# Nanobody variants against an actinomycete sterol-binding protein

A helical leucine stands out on the surface of the target, a sterol-binding protein from Actinomycetes. The starting nanobody gathers side chains around it and reaches toward the neighbouring strands with its CDR3 loop.

Target sequence: MTSTHEFFDDLARRGHDPLLGRVTADVRFDLVGSGETEHILVRIDHGDITVSAEDAPAQCVVSGDRALLDAIVDGGTSIMTALLRGELAVDGDPELLVLTQRLFPGRVAGSRSEQAARERRSP

Starting nanobody: QVQLVESGGGSVQAGGSLRLSCAASGNISSILILGWFRQAPGKEREGVAALLNSGTYTYYADSVKGRFTVSLDNAKNTVYLQMNSLKPEDTALYYCAALRRVSYSGGYTPNGYSYWGQGTQVTVSA

All structures and outcomes are computed rather than measured, with each mutation's effect inferred from how a structure predictor scores the interface. Numbering is sequential along each chain, not an antibody scheme, and the central leucine is target L84. Every mutation is in the binder. Each variant is built on and compared with the template, the leading design at that point.

## L51→A + Y108→F

Binder L51 in CDR2 grazes target L84, while Y108 in CDR3 rests on target strand residues S63 and A89. The pair is predicted to be damaging, and the variant has no reliable pose. Either the smaller side chain at 51 or the missing hydroxyl at 108 could be responsible.

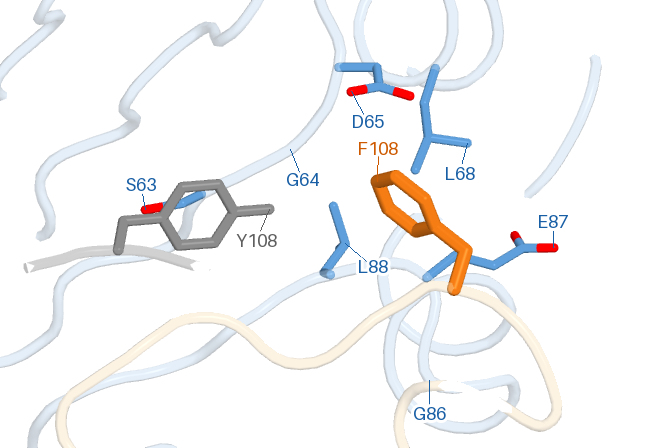
Y108→F laid onto the template's pose near target S63 and E87, with the old side chain gray, the new one orange and target residues blue. Each close-up shows one of several predicted models, with close polar atoms joined by dashes; the text goes by what most predictions agree on, which may be fewer bonds.

## L52→M + Y113→W

L52 in CDR2 lies against target M80. Y113 in CDR3 hydrogen-bonds to the backbone of target L84 and touches G86. Computed binding goes down, with no trustworthy placement of the binder. Tryptophan is bulkier and lacks tyrosine's hydroxyl, although the flexible methionine may also contribute.

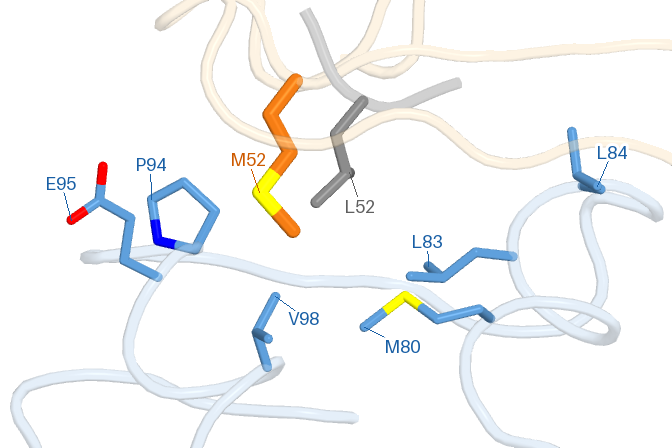
L52→M beside target M80, L83 and L84.

## L51→N + Y113→D

Here the marginal L51 contact with target L84 is altered together with the Y113 bond to that residue's backbone. The result is a large predicted loss and an uncertain pose. Aspartate is probably too short to replace the tyrosine, and asparagine may disturb hydrophobic packing within the nanobody.

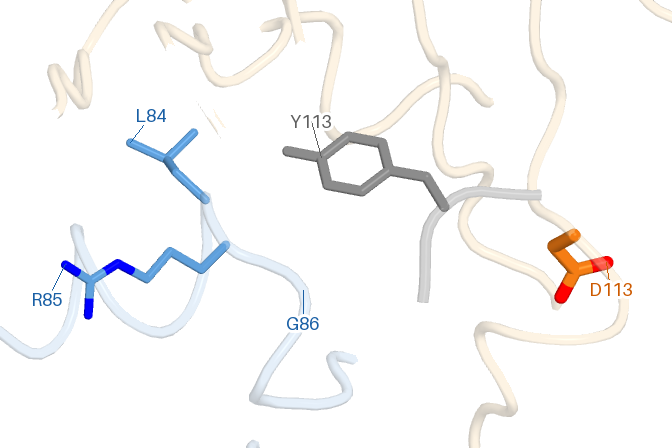
Y113→D laid onto the template's pose near target L84, R85 and G86.

## Y57→F + Y104→L

Y57 in CDR2 covers target M80 and L84 and hydrogen-bonds to Q101, while Y104 in CDR3 makes a backbone hydrogen bond with target D91. The combination is predicted to be advantageous and becomes the template.

The pose shifts. F57 gives up the hydrogen bond but packs against target M80, L84, V98 and Q101. L104 keeps the D91 bond and settles onto target V61, S63, A89 and V90, and binder L99 now meets target G86. Closer nonpolar packing on both helices and strands is a plausible cause, though neither mutation is isolated.

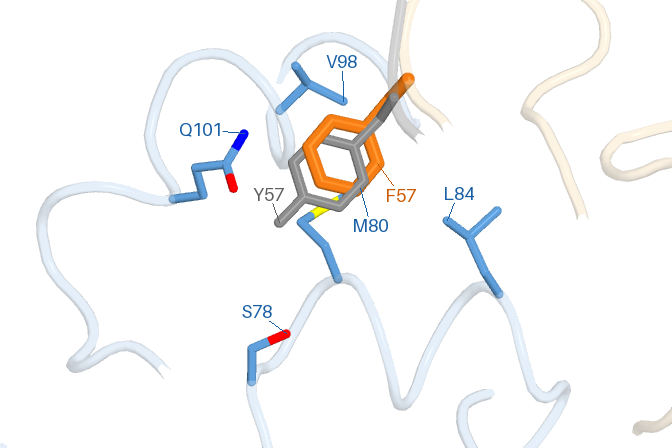
Y57→F among target M80, L84, V98 and Q101.

## L32→W + F57→I

Binder L32 in CDR1 touches target V90 and P94, and F57 spans the helical patch from target M80 to Q101. This variant is far inferior by the score and cannot be placed with confidence. Tryptophan may crowd the proline, while branched isoleucine may cover the patch less well than a flat ring.

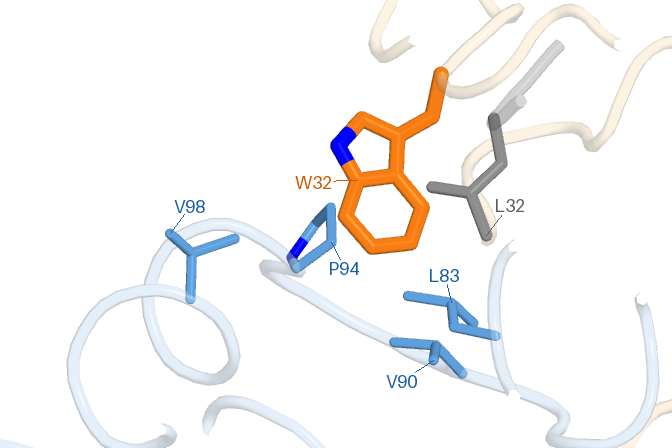
L32→W near target V90 and P94.

## F57→L + L104→N

F57 sits on the target helices, and L104 on the strands around target V61 and D91. The mutations are predicted to be harmful. L57 retains only target M80, and N104 keeps V61 and D91, including the backbone bond, but loses S63, A89 and V90. Reduced packing at both sites probably explains the decline.

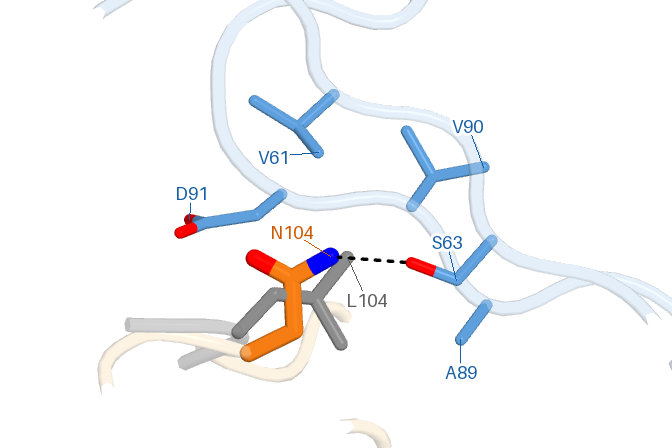
L104→N against target V61, S63 and D91.

## S105→Y + Y113→H

S105 in CDR3 only brushes target D91, whereas Y113 lies along target L84, R85 and G86 and bonds to the L84 backbone. Computed binding drops sharply, and no dependable pose emerges. Histidine may fall short of the backbone that tyrosine reaches, or the added bulk at 105 may distort the loop.

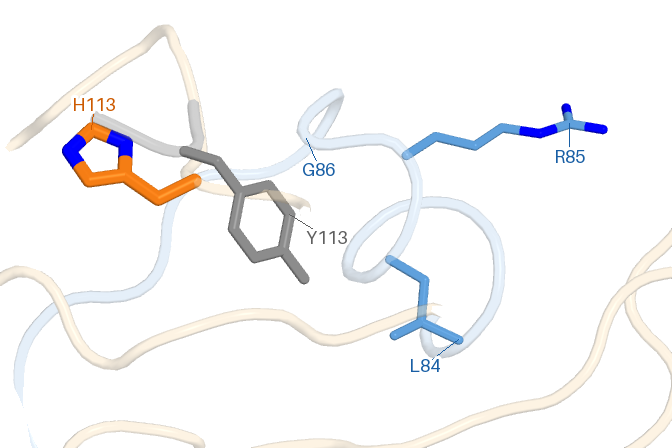
Y113→H beside target L84, R85 and G86.

## Y59→R + L99→I

Y59 in CDR2 packs against target T81, L84 and R85 and hydrogen-bonds to R85. L99 in CDR3 touches target G86. The pair is predicted to be very damaging, leaving the pose unresolved. An arginine facing target R85 would bring like charges together, though the branching at 99 could also matter.

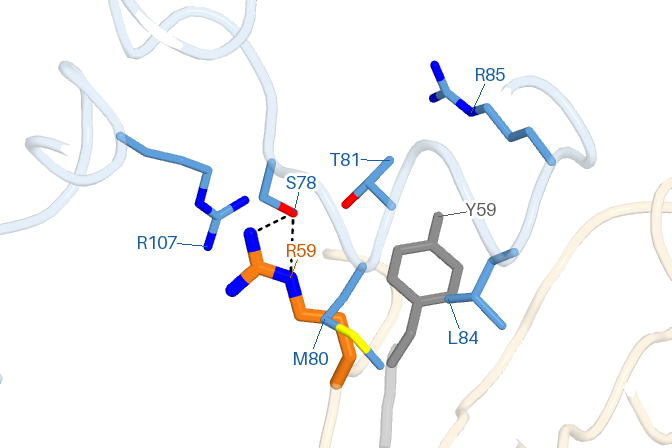
Y59→R near target T81, L84 and R85.

## L99→Y + G112→Q

Both CDR3 positions face the target loop at G86, which L99 packs against and G112 scarcely reaches. Computed binding goes up, and both mutations enter the template.

Y99 contacts target L83 and G86 and hydrogen-bonds to the backbone of L88 and V90. Q112 forms a backbone-to-backbone bond with target G86 and packs against G86 and A89. Binder Y108 also gains a bond to the backbone of target E87. Together, the changes appear to satisfy exposed main-chain groups along this stretch.

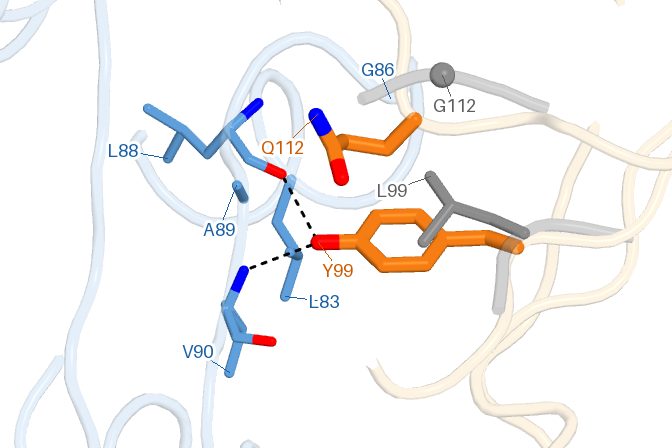
L99→Y and G112→Q around target G86, L88 and V90.

## S54→Q + F57→L

S54 in CDR2 hydrogen-bonds to target E95, and F57 rests on target M80 and L84. A large predicted loss follows, without a credible pose. As in the earlier replacements of F57, losing the ring may weaken helix packing, but the longer side chain at 54 is another candidate.

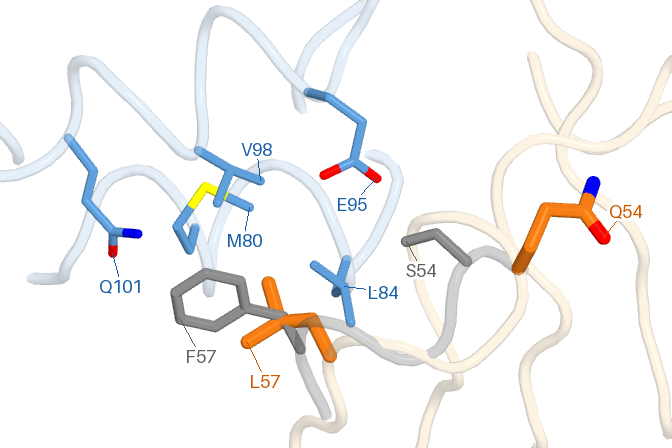
F57→L and S54→Q laid onto the template's pose near target M80, L84 and E95.

## I33→V + Y99→R

I33 in CDR1 touches target L83 and L84. Y99 contacts target L83 and G86 and bonds to the L88 and V90 backbone. The variant is inferior by the score.

V33 reaches only target L84. R99 bonds to the backbone of target L83 and L88, but the bonds from binder Y108 and Q112 disappear, as does binder A50's contact with target L84. Arginine may offer hydrogen bonds without supporting the surrounding loop as the ring does.

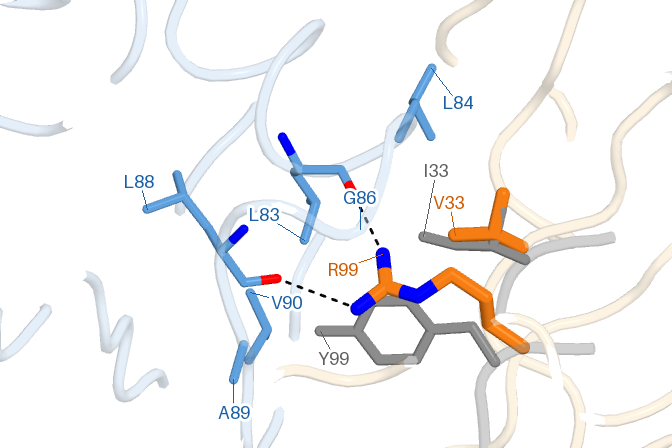
Y99→R and I33→V near target L83, L84 and L88.

## L52→Y + Y59→I

L52 now contacts target L84, and Y59 lies across target T81, L84 and R85. The pair is predicted to be tolerated, with essentially no change, so the template stays.

Y52 turns to target P94 and E95, I59 packs against M80, L83 and L84, and binder F57 picks up L83, P94 and E95. Meanwhile, binder I33 and A50 lose target L84, and S54 loses its E95 bond. The gains and losses seem to cancel.

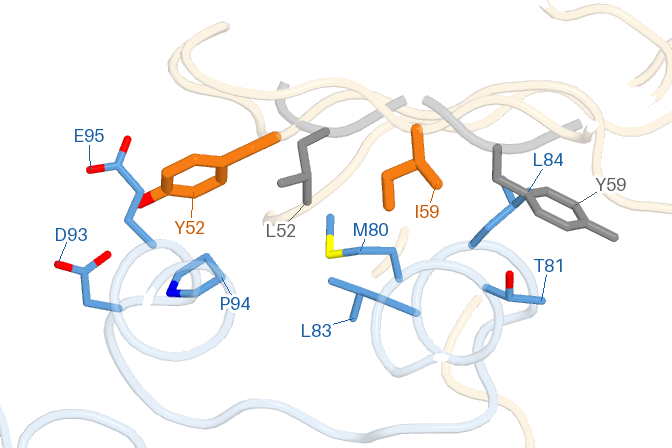
Y59→I and L52→Y near target M80, L84, P94 and E95.

## T58→S + Y108→G

T58 in CDR2 skims target L84. Y108 covers target V32, S63, G64 and A89 and bonds to the E87 backbone. Computed binding falls.

S58 has no steady contact, and G108 hardly reaches target V32 and S63. Although L104 gains some packing, binder Y99 and Q112 lose interactions with target G86, and Y113 loses packing on L84. The ring at 108 may therefore brace CDR3 as well as cover the strands.

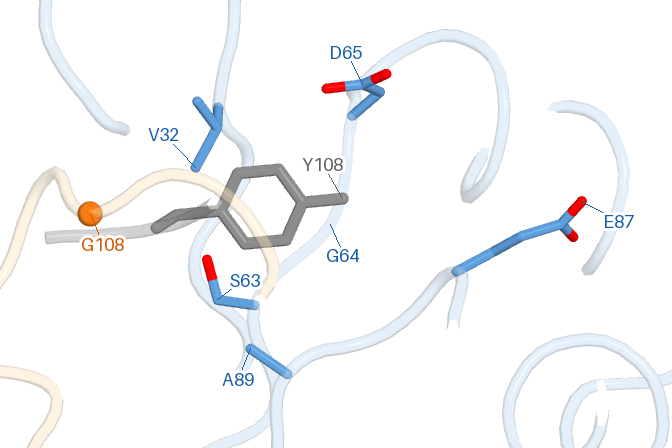
Y108→G near target V32, S63 and A89.

## I33→V + A50→F

I33 touches target L83 and L84, and A50 in CDR2 also meets L84. These mutations are predicted to be damaging. F50 takes over both leucines, and V33 no longer contacts the target steadily. Binder L32 gains target V90, but Y59 loses packing on R85 and Y99 its bond to V90. The large ring may displace neighbours in an already filled space.

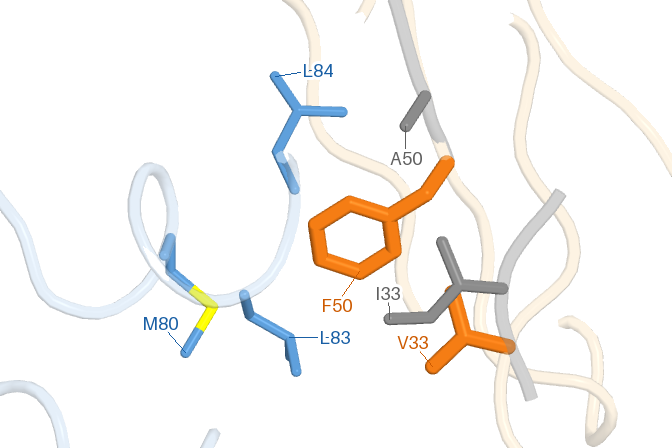
A50→F and I33→V beside target L83 and L84.

## Y108→M + Y113→F

Both tyrosines hydrogen-bond to the target backbone, Y108 at E87 and Y113 at L84, and pack against nearby residues. The score rates the variant far inferior, and its placement is unreliable. Neither new side chain has a hydroxyl, so losing one or both bonds is a likely cause.

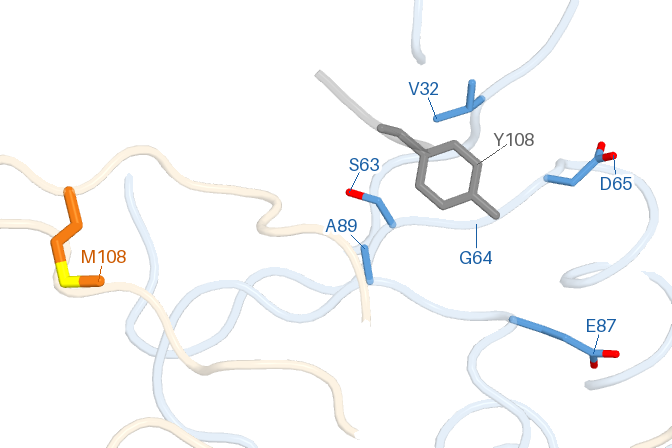
Y108→M laid onto the template's pose near target S63, E87 and A89.

## T56→G + T58→V

T56 in CDR2 packs against and hydrogen-bonds to target E95, while T58 is barely in reach of target L84. The outcome is a predicted loss. G56 makes no lasting contact, and V58 remains marginal. Binder Q112 also loses target G86, and Y113 loses R85. The local changes do not readily explain these CDR3 effects.

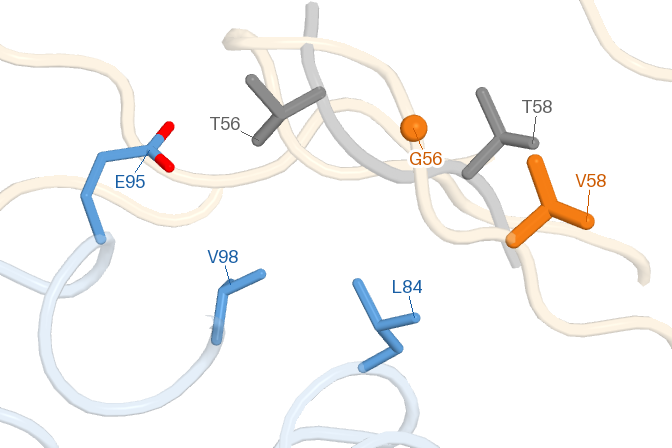
T56→G and T58→V near target L84 and E95.

## I33→V + R101→T

I33 contacts target L83 and L84, and binder R101 in CDR3 only grazes target G92 and P94. Computed binding rises markedly, and this variant becomes the template.

V33 keeps target L84, and T101 packs against V90 and P94. Binder L32 gains target V90, L52 gains M80, and Y99 bonds to the L83 backbone. The S54 and T56 bonds to target E95 vanish, along with a salt bridge from binder D62 to target R107. Compact threonine plausibly suits this nonpolar patch better than a long, charged arginine. I33→V also appears in two inferior variants, which points toward position 101, but neither mutation is tested alone.

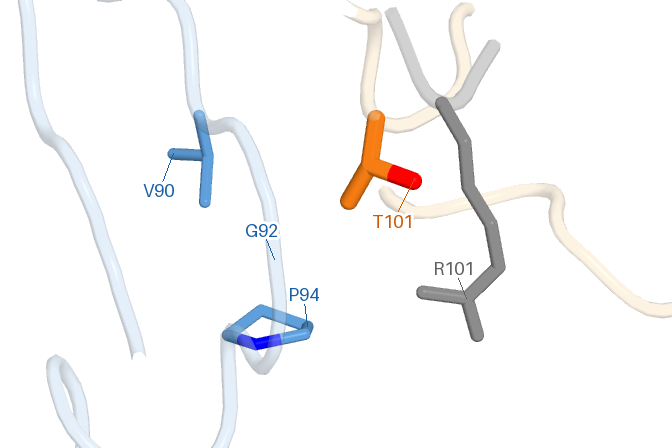
R101→T beside target V90, G92 and P94.

## Y99→D + S105→A

Y99 bonds to the backbone of target L83 and touches G86, while S105 has no stable contact. The pair is predicted to be very harmful, and no convincing pose is found. Aspartate probably puts a negative charge near backbone carbonyls and leaves the ring's space empty, although an effect of A105 is not excluded.

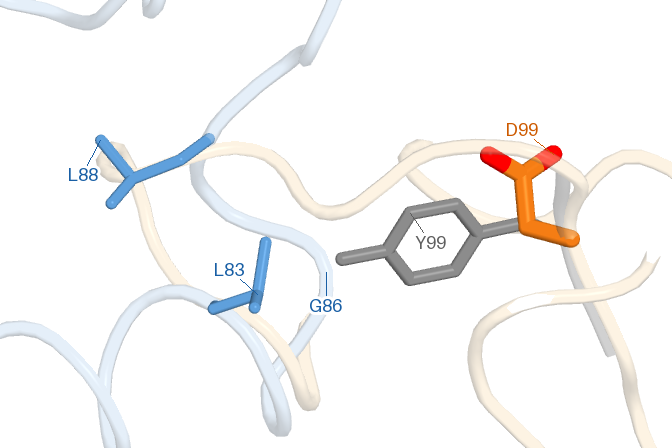
Y99→D laid onto the template's pose near target L83, G86 and L88.

## What the predictions favor

The best design carries I33→V, Y57→F, L99→Y, R101→T, Y104→L and G112→Q. It is far superior to the start by the score and has a confidently predicted interface.

Final nanobody: QVQLVESGGGSVQAGGSLRLSCAASGNISSILVLGWFRQAPGKEREGVAALLNSGTFTYYADSVKGRFTVSLDNAKNTVYLQMNSLKPEDTALYYCAAYRTVSLSGGYTPNQYSYWGQGTQVTVSA

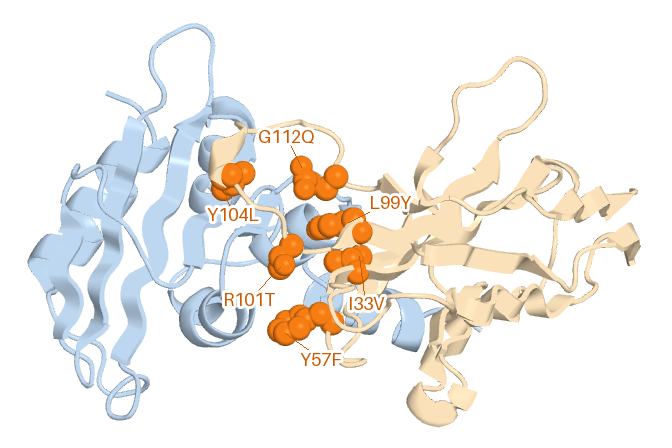
The final complex, with the target pale blue, the binder pale orange and side chains that differ from the start as orange spheres.

Because the mutations come in pairs, preferences at single positions remain inferences. On the helices around target M80 and L84, the predictions favor nonpolar cover: compact residues at binder 33 and 50, leucine at 52 and phenylalanine at 57. Tyrosine suits 59, although isoleucine is tolerated alongside Y52. Target V90 and P94 are well served by binder L32 and T101, and the strand surface at target V61 and S63 by binder L104.

From L83 to D91, the target offers main-chain hydrogen bonds. Tyrosines at binder 99, 108 and 113 engage these, as do the backbones of V102, L104 and Q112. The bonds to target E95 and the salt bridge to R107 appear dispensable.

The predictions argue against replacing those CDR3 tyrosines, removing the ring at 57 or adding bulk at 32 and 50. They also disfavor charged side chains at 99 and 113, and a positive charge facing target R85.